A nanobody against a TusA family sulfurtransferase

The target, a sulfurtransferase TusA family protein: MSDIRPVEFDWSDECIDEADLQAIVDAYLRSDRERKDALCAAAGIAYIADTRGLRCPFPVREMRSVLISMSYGDKIVLLTDDPVAKIDIPHAVMEDSNYLRVRIGIETAEVFLIEKS

The starting nanobody: QVQLVESGGGLVQAGGSLRLSCAASGRTSSLLVRGWFRQAPGKEREFVAAINGVFNETYYADSVKGRFTISRDNAKNTVYLQMNSLKPEDTAVYYCAASNDVYGDADDPEGYNYWGQGTQVTVSS

Structure prediction before any mutation:
Amino acid sequence: MSDIRPVEFDWSDECIDEADLQAIVDAYLRSDRERKDALCAAAGIAYIADTRGLRCPFPVREMRSVLISMSYGDKIVLLTDDPVAKIDIPHAVMEDSNYLRVRIGIETAEVFLIEKS
Amino acid sequence: QVQLVESGGGLVQAGGSLRLSCAASGRTSSLLVRGWFRQAPGKEREFVAAINGVFNETYYADSVKGRFTISRDNAKNTVYLQMNSLKPEDTAVYYCAASNDVYGDADDPEGYNYWGQGTQVTVSS
């Protein structure tokens, strides 16, 4: 009864693992804006925040700004290449009572899958 | 993980029709591209059709264009292959497959991460 996602394109994904996150991010980074939106919708990801090139405190601020607008249970992805943000993001997620579901490294960034609590 | 289960195979007369189903279970983020391949005795596995559900694109082998239609029911997490105007040379084991690589070549079996067990289709003259 508390399912908050639309059922029309029900690619229900109750668990995105590291390999899926890697594939989603790789495709996202190769896509134009229209395809980026389609990919996020299909993967059940509400937003991807690409904060590469930004330094503390901006990656955490961007993450928090995005999460304020999300509904409970929404998943977002954050990319960062800032060594400080790699430490600060897990702490901020915990501090804000959200869930860090998956963490992977890719060639250009650390990637975090975060679920709004 | 992901499991794919084909059904709907059987014996059919030439000129007839058959609909194959591929039901998927497990996490759907691994199922972004769905394909059908087939393998006849003594031959290599060959591409039949694929659907990229993210970009809403379909692909067909030349030998089946106009006769076969791939479709997807997202609510049931199931992909169908409608096979019309069947010929004896369509006789094969049909396999469904899935990939999380939306930019991979749809006709390359090496690009598919998950495979079903196969369902036999036999077309008699």

The site is mostly helical. The target's Ala23, Ile24, Ala27, Ala38, Leu39, Ala42 and Ala43 provide nonpolar surface. Its Glu14, Asp17 and Asp20 form an acidic stretch around Cys15 and Ile16, while its Arg30 and Arg35 bring positive charge near Ser31. Both chains are numbered sequentially, without an antibody numbering scheme.

All structures and outcomes here are computed, and none comes from an experiment. Each mutant is made from and compared with the parent, the best design so far. Substitutions are always in the nanobody.

The first mutant combines L32K, G53R and Y103E. In the parent, Leu32 of CDR1 grazes the target's Leu39, and Gly53 of CDR2 has no steady contact. Tyr103 of CDR3 lies against the target's Ala27 and Arg30 and hydrogen bonds to its Ser31. The mutant scores below the parent and cannot be placed reliably on the target. Losing the ring or adding charge near nonpolar surface could be responsible.

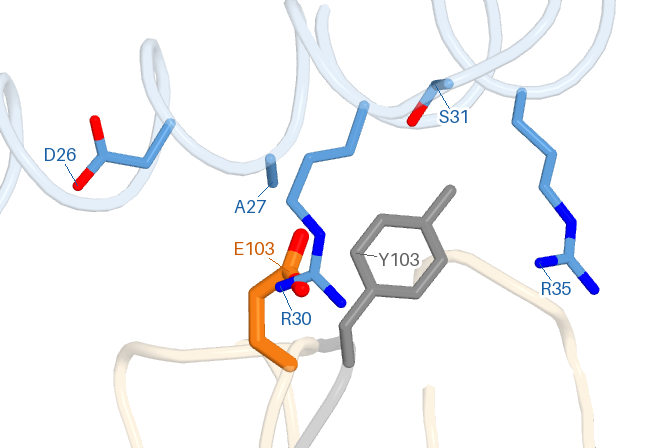
Y103E laid onto the parent's pose, with the old side chain gray, the new one orange, and target residues, including Ala27, Arg30 and Ser31, blue. Here and below, any dashes link polar atoms that lie close in one sampled model; a bond that most other predictions lack is treated as absent in the text.

E57R reverses the charge of Glu57 in CDR2, which forms a salt bridge with the target's Arg35. The substitution is predicted to impair binding, and no dependable pose emerges. The likely reason is that an attractive ion pair becomes a repulsive pair of arginines.

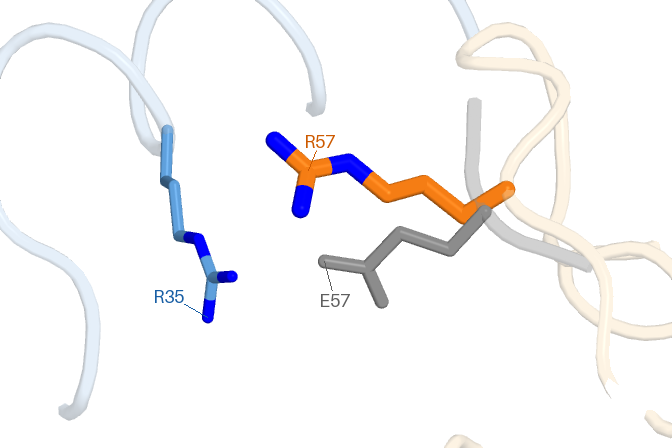
E57R laid onto the parent's pose, beside the target's Arg35.

L32D and Y103F alter the leucine near the target's Leu39 and the tyrosine bonded to its Ser31. The calculation disfavors the pair and leaves the binding geometry uncertain. A carboxylate is costly to shield from water, and phenylalanine lacks the hydrogen-bonding hydroxyl, so either may contribute.

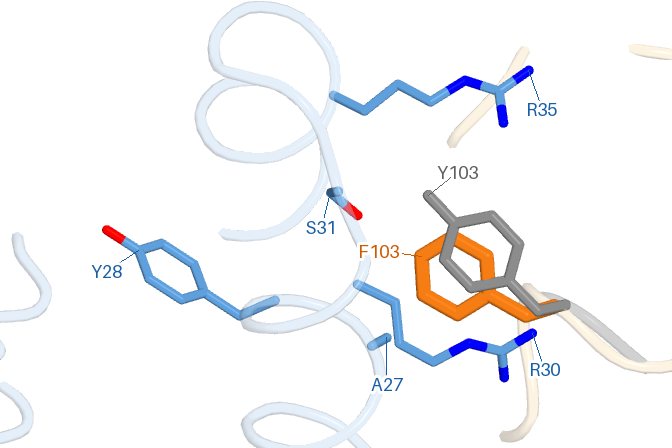
Y103F superimposed on the parent's pose, with the target's Ala27, Arg30 and Ser31.

T28V comes with D101F. Thr28 in CDR1 hydrogen bonds to the backbone of the target's Ser12, and Asp101 in CDR3 just reaches the target's Arg30. This mutant comes out behind in the prediction, with no clear pose. Valine keeps threonine's shape without its hydroxyl, and phenylalanine removes an acid near an arginine, so lost polar pairing is a plausible cause.

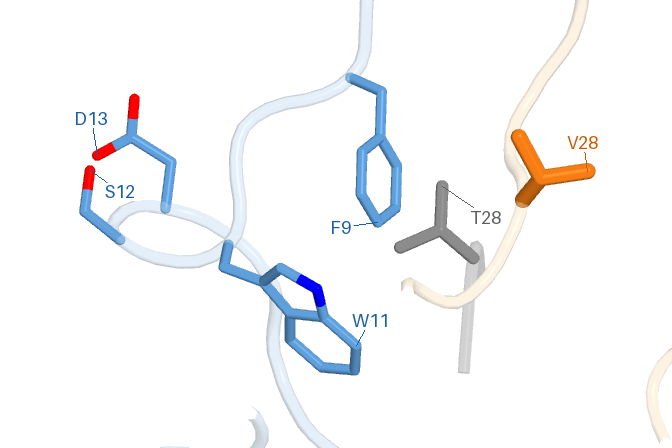
T28V with the target's Phe9, Trp11, Ser12 and Asp13.

T28D, S29K and Y103E replace the hydrogen-bonding Thr28 and Tyr103 along with Ser29, which brushes the target's Ile16 and Asp20. The modelled interface deteriorates, and the nanobody's position becomes unclear. Glutamate might seem suited to the target's arginines, and lysine to its acids, but any such attraction apparently fails to repay what the set gives up.

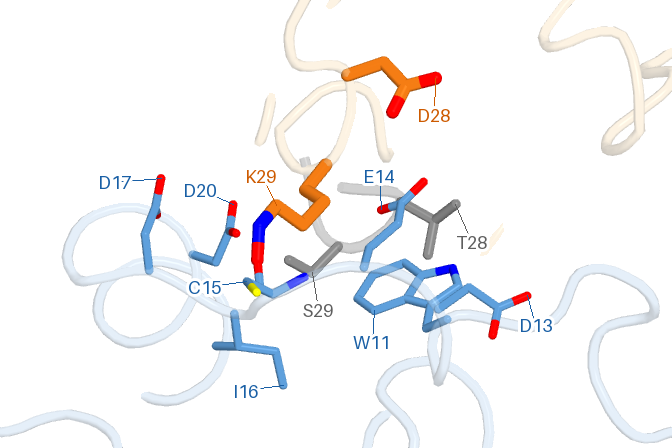
S29K and T28D near the target's Asp13, Glu14, Ile16, Asp17 and Asp20.

R27H, V54I and Y103Q reach into every CDR. Arg27 forms salt bridges with the target's Asp17 and Asp20, Val54 nestles against its Ala38, Leu39 and Ala42, and Tyr103 covers its Ala27 and Arg30. The combination scores below the parent, without a trustworthy pose. Histidine, shorter and mostly neutral, would probably weaken the salt bridges, though its effect cannot be separated from the others.

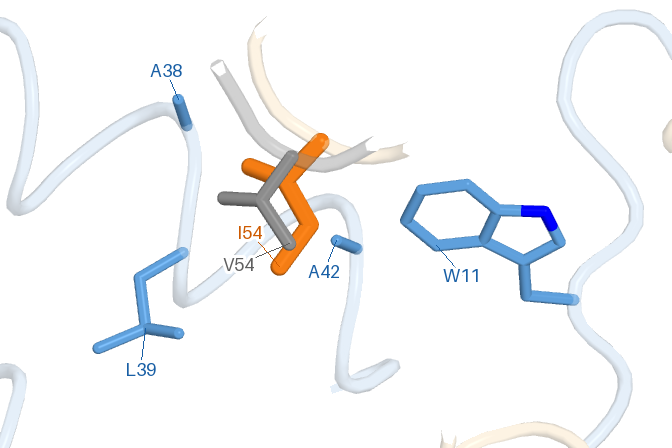
V54I laid onto the parent's pose, with the target's Trp11, Ala38, Leu39 and Ala42.

Y103F by itself removes only the hydroxyl from the tyrosine that bonds to the target's Ser31. It is disfavored by the calculation, which finds no convincing placement. Since the ring is retained, the result suggests that the hydroxyl matters in its own right, probably through that hydrogen bond.

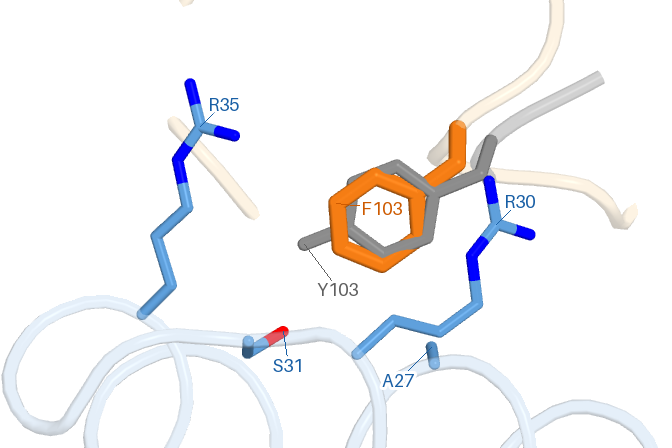
Y103F among the target's Ala27, Arg30, Ser31 and Arg35.

T28N, V54F and E57Y change the residues that meet, respectively, the target's Ser12 backbone, its patch around Leu39 and its Arg35. Together they are predicted to impair binding, and the pose is unresolved. Tyrosine cannot keep the salt bridge, and phenylalanine may be too large for the space valine occupies.

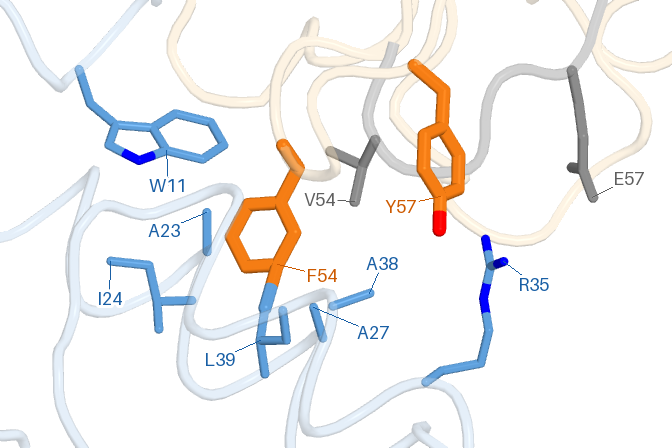
V54F and E57Y with target residues including Arg35, Ala38 and Leu39.

F55Y adds a hydroxyl to Phe55, the CDR2 ring resting on the target's Arg35. The mutant falls behind in the prediction. With no reliable pose, there are no contacts to explain why, although the hydroxyl may lack room or a partner.

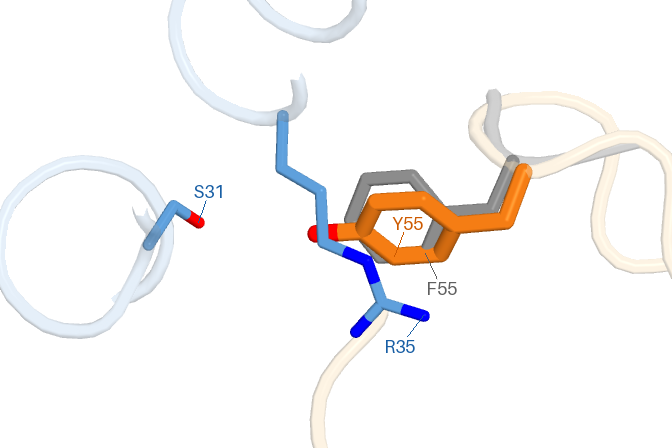
F55Y overlaid on the parent's pose, beside the target's Ser31 and Arg35.

S29I and L32F enlarge two CDR1 residues that make only glancing contact, Ser29 with the target's Ile16 and Asp20, and Leu32 with its Leu39. The pair is predicted to improve binding greatly, and this mutant replaces the starting design as the parent. Ile29 packs against the target's Asp20 and Ile24, and Phe32 against its Ala42 and Ala43. Larger hydrophobic side chains probably fill loosely packed space, though neither can be credited alone.

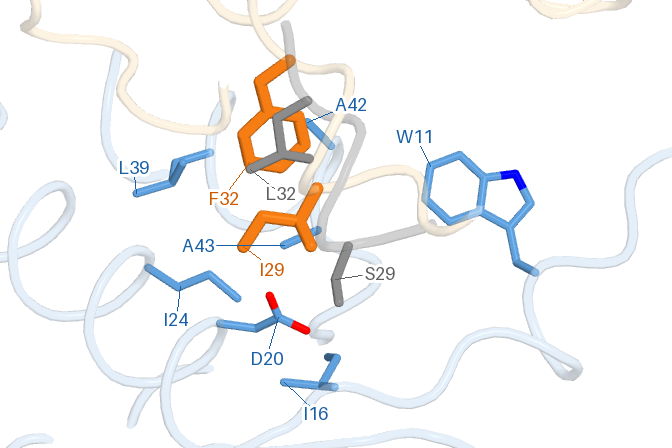
S29I and L32F with the target's Ile16, Asp20, Ile24, Leu39, Ala42 and Ala43.

V54D and F55E put acids where Val54 meets the target's Ala38, Leu39 and Ala42 and where Phe55 meets its Arg35. The result scores far below the parent and has no well-defined pose. Aspartate is probably a poor match for that nonpolar patch, and the chance of a salt bridge from position 55 does not rescue the pair.

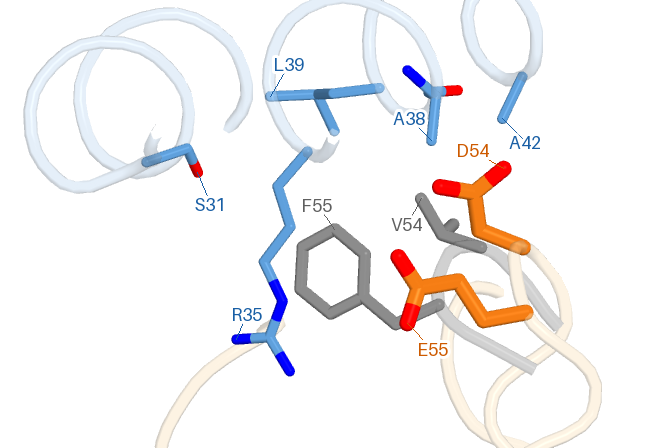
V54D and F55E laid onto the parent's pose, with the target's Arg35, Ala38, Leu39 and Ala42.

N56G removes the side chain of Asn56, a CDR2 residue with no lasting target contact. The modelled interface deteriorates sharply. Gly56 makes no steady contact either, but the pose shifts: Ile29 leaves the target's Asp20 and Ile24, and Phe32 leaves its Ala42. The nanobody's Leu31 instead settles on the target's Ile24, Ala42 and Ala43. Asparagine may support a loop shape that the more flexible glycine does not hold.

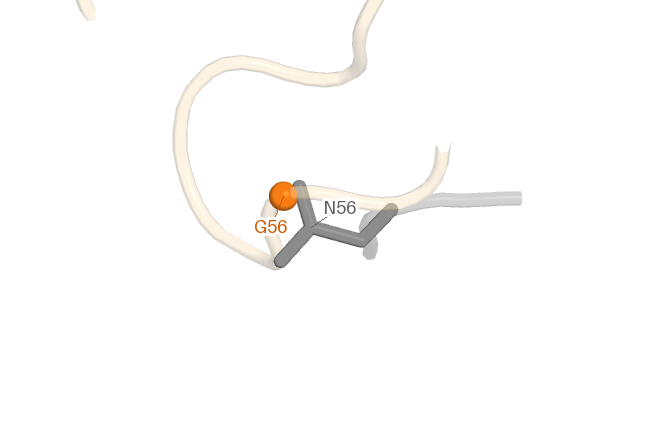
N56G, with no target residue close enough to be drawn.

V102A, A106V and N113D all lie in CDR3, where Val102 skims the target's Ala27 and the other two have no steady contact. This mutant comes out ahead in the prediction, and all three substitutions are carried forward. The new residues engage the target no more than the old ones, but CDR1 contacts change. Ile29 trades the target's Ile24 for its Ala43, Ser30 gains packing and a hydrogen bond with its Asp20, and Phe32 releases its Ala42 and Ala43. An indirect adjustment of the fit seems likely, but the contacts do not reveal which substitution causes it.

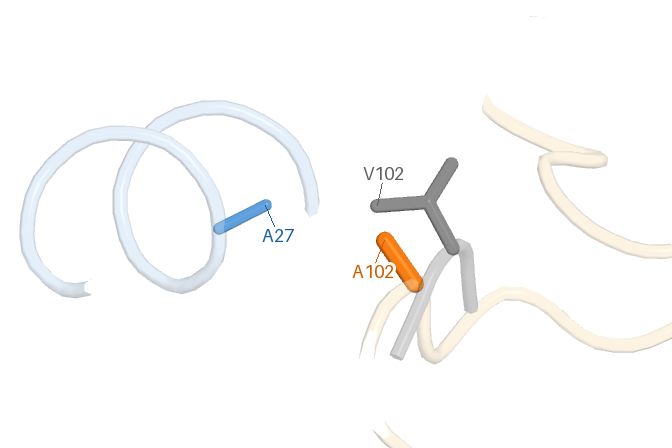
V102A beside the target's Ala27.

I29A is joined by V33I and N100T. Ile29 now sits against the target's Ile16, Asp20 and Ala43, Val33 has no stable contact, and Asn100 lightly touches the target's Ala23. The calculation disfavors the mutant. Ala29 scarcely reaches isoleucine's partners, and Arg27 loses a hydrogen bond to the backbone of the target's Cys15. Contacts at the other substituted positions are unchanged, so reduced packing at 29 is the likeliest explanation, though it is not isolated.

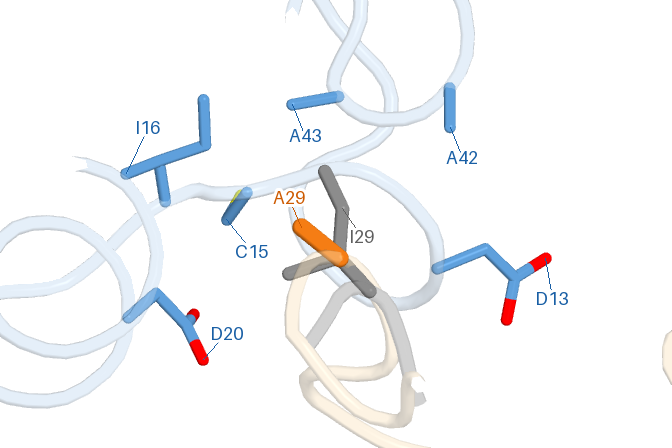
I29A with target residues including Cys15, Ile16, Asp20 and Ala43.

I29K and V54M exchange branched side chains for long, flexible ones, Ile29 being on the target's Ile16, Asp20 and Ala43, and Val54 on its Ala38, Leu39 and Ala42. The pair is predicted to impair binding severely, and no credible pose remains. Despite the nearby acids, lysine may be too polar for this spot, and methionine may fit less neatly than valine.

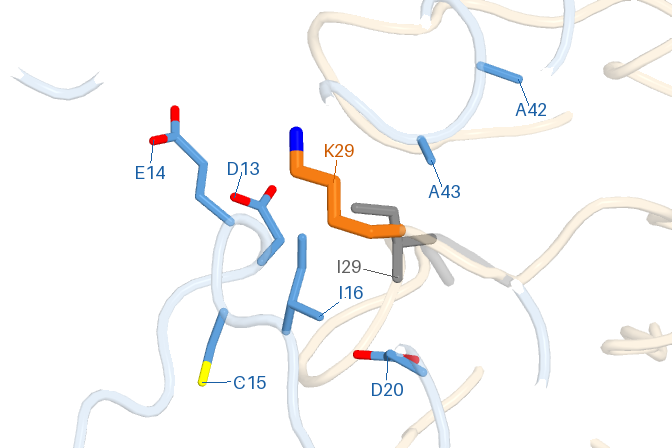
I29K near the target's Glu14, Ile16, Asp20 and Ala43.

I29F, V33I and Y103F alter the same isoleucine, the noncontacting Val33, and Tyr103, which in this parent hydrogen bonds to the target's Ser31 and Arg35. The mutant comes out far behind in the prediction. Phe29 keeps the target's Asp20 and Ala43 and reaches its Ile24 and Ala42, but loses its Ile16. Phe103 still packs but makes neither hydrogen bond. In CDR2, Val54 loses the target's Ala38, and Phe55 its Leu39. The missing hydroxyl was already unfavorable alone, and the bulkier ring at 29 may also displace CDR2.

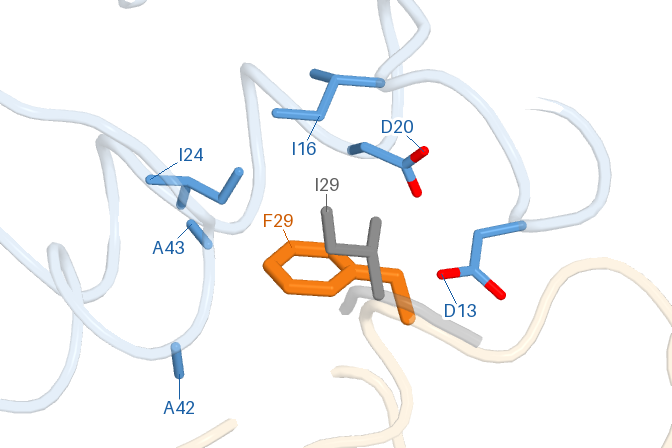
I29F among the target's Ile16, Asp20, Ile24, Ala42 and Ala43.

G53L adds a side chain at Gly53, which has no persistent contact with the target. The substitution is favored by the calculation and enters the parent. Leu53 has no steady contact either, while Asn100 now packs against the target's Ala23. Leucine may restrict CDR2 or support neighboring loops, but the contacts alone do not establish a reason.

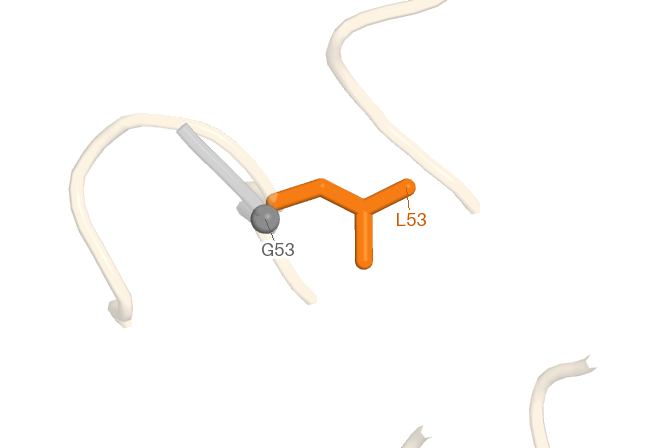
G53L, with no target residue near enough to appear.

I29R, F32L and A102V introduce an arginine and restore two starting residues. In the parent, Ile29 contacts the target's Ile16, Asp20 and Ala43, Phe32 lies on its Ala23, Ile24 and Leu39, and Ala102 grazes its Ala27. The mutant scores far below the parent. Arg29 hydrogen bonds to the target's backbone at Glu14 and Ala43 and lies along its Glu14 and Ile16. Leu32 has no steady contact, and Val102 only brushes the target's Ala27 and Leu39. Phe55 picks up the target's Ala38, while Ser30 stops packing against its Asp20. The new hydrogen bonds apparently cannot make up for the lost CDR1 packing.

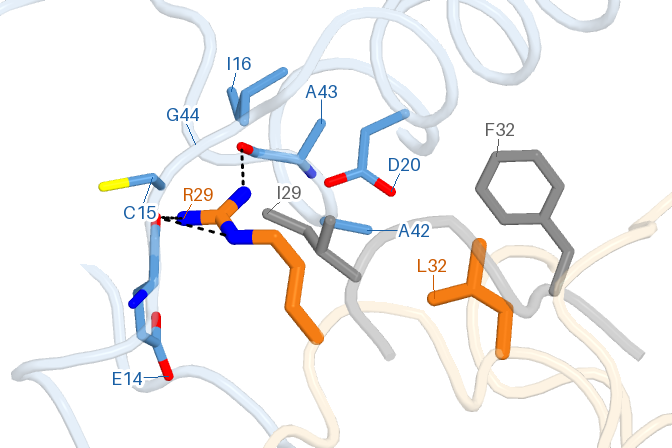
I29R and F32L with target residues including Glu14, Ile16, Asp20 and Ala43.

The best design overall is the G53L mutant, which carries S29I, L32F, G53L, V102A, A106V and N113D. It has a confidently modelled interface and is predicted to bind far better than the starting nanobody.

Its sequence: QVQLVESGGGLVQAGGSLRLSCAASGRTISLFVRGWFRQAPGKEREFVAAINLVFNETYYADSVKGRFTISRDNAKNTVYLQMNSLKPEDTAVYYCAASNDAYGDVDDPEGYDYWGQGTQVTVSS

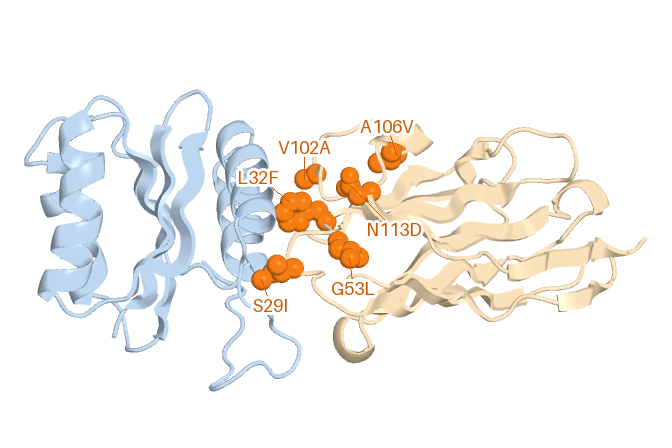
The whole final complex, with the target pale blue, the nanobody pale orange, and side chains that differ from the start as orange spheres.

Against this target, the predictions favor close hydrophobic packing on the helices. The nanobody supplies it through Ile29 on the target's Ile16, Asp20 and Ala43, Phe32 on its Ala23, Ile24 and Leu39, Val54 on its Ala38, Leu39 and Ala42, and Phe55 on its Arg35 and Leu39. Branched aliphatic side chains appear to suit 29 and 54, and plain aromatic rings 32 and 55, although only 55 is tested alone.

The favored design also pairs with the target's polar groups. Arg27 forms salt bridges with the target's Asp17 and Asp20, and Ser30 hydrogen bonds to the latter. Glu57 and Asp101 offer acids to the target's Arg35 and Arg30, respectively, while Tyr103 offers both ring packing and a hydroxyl for its Ser31. Away from direct contact, the calculation prefers asparagine at 56 and leucine at 53 to glycine.

The clearest changes to avoid, each disfavored on its own, are charge reversal at 57, loss of the hydroxyl at 103, an added hydroxyl at 55 and glycine at 56. With less certainty, because the substitutions come in groups, the predictions also argue against charge at 29, 32 or 54, larger side chains at 54, and either alanine or phenylalanine in place of Ile29.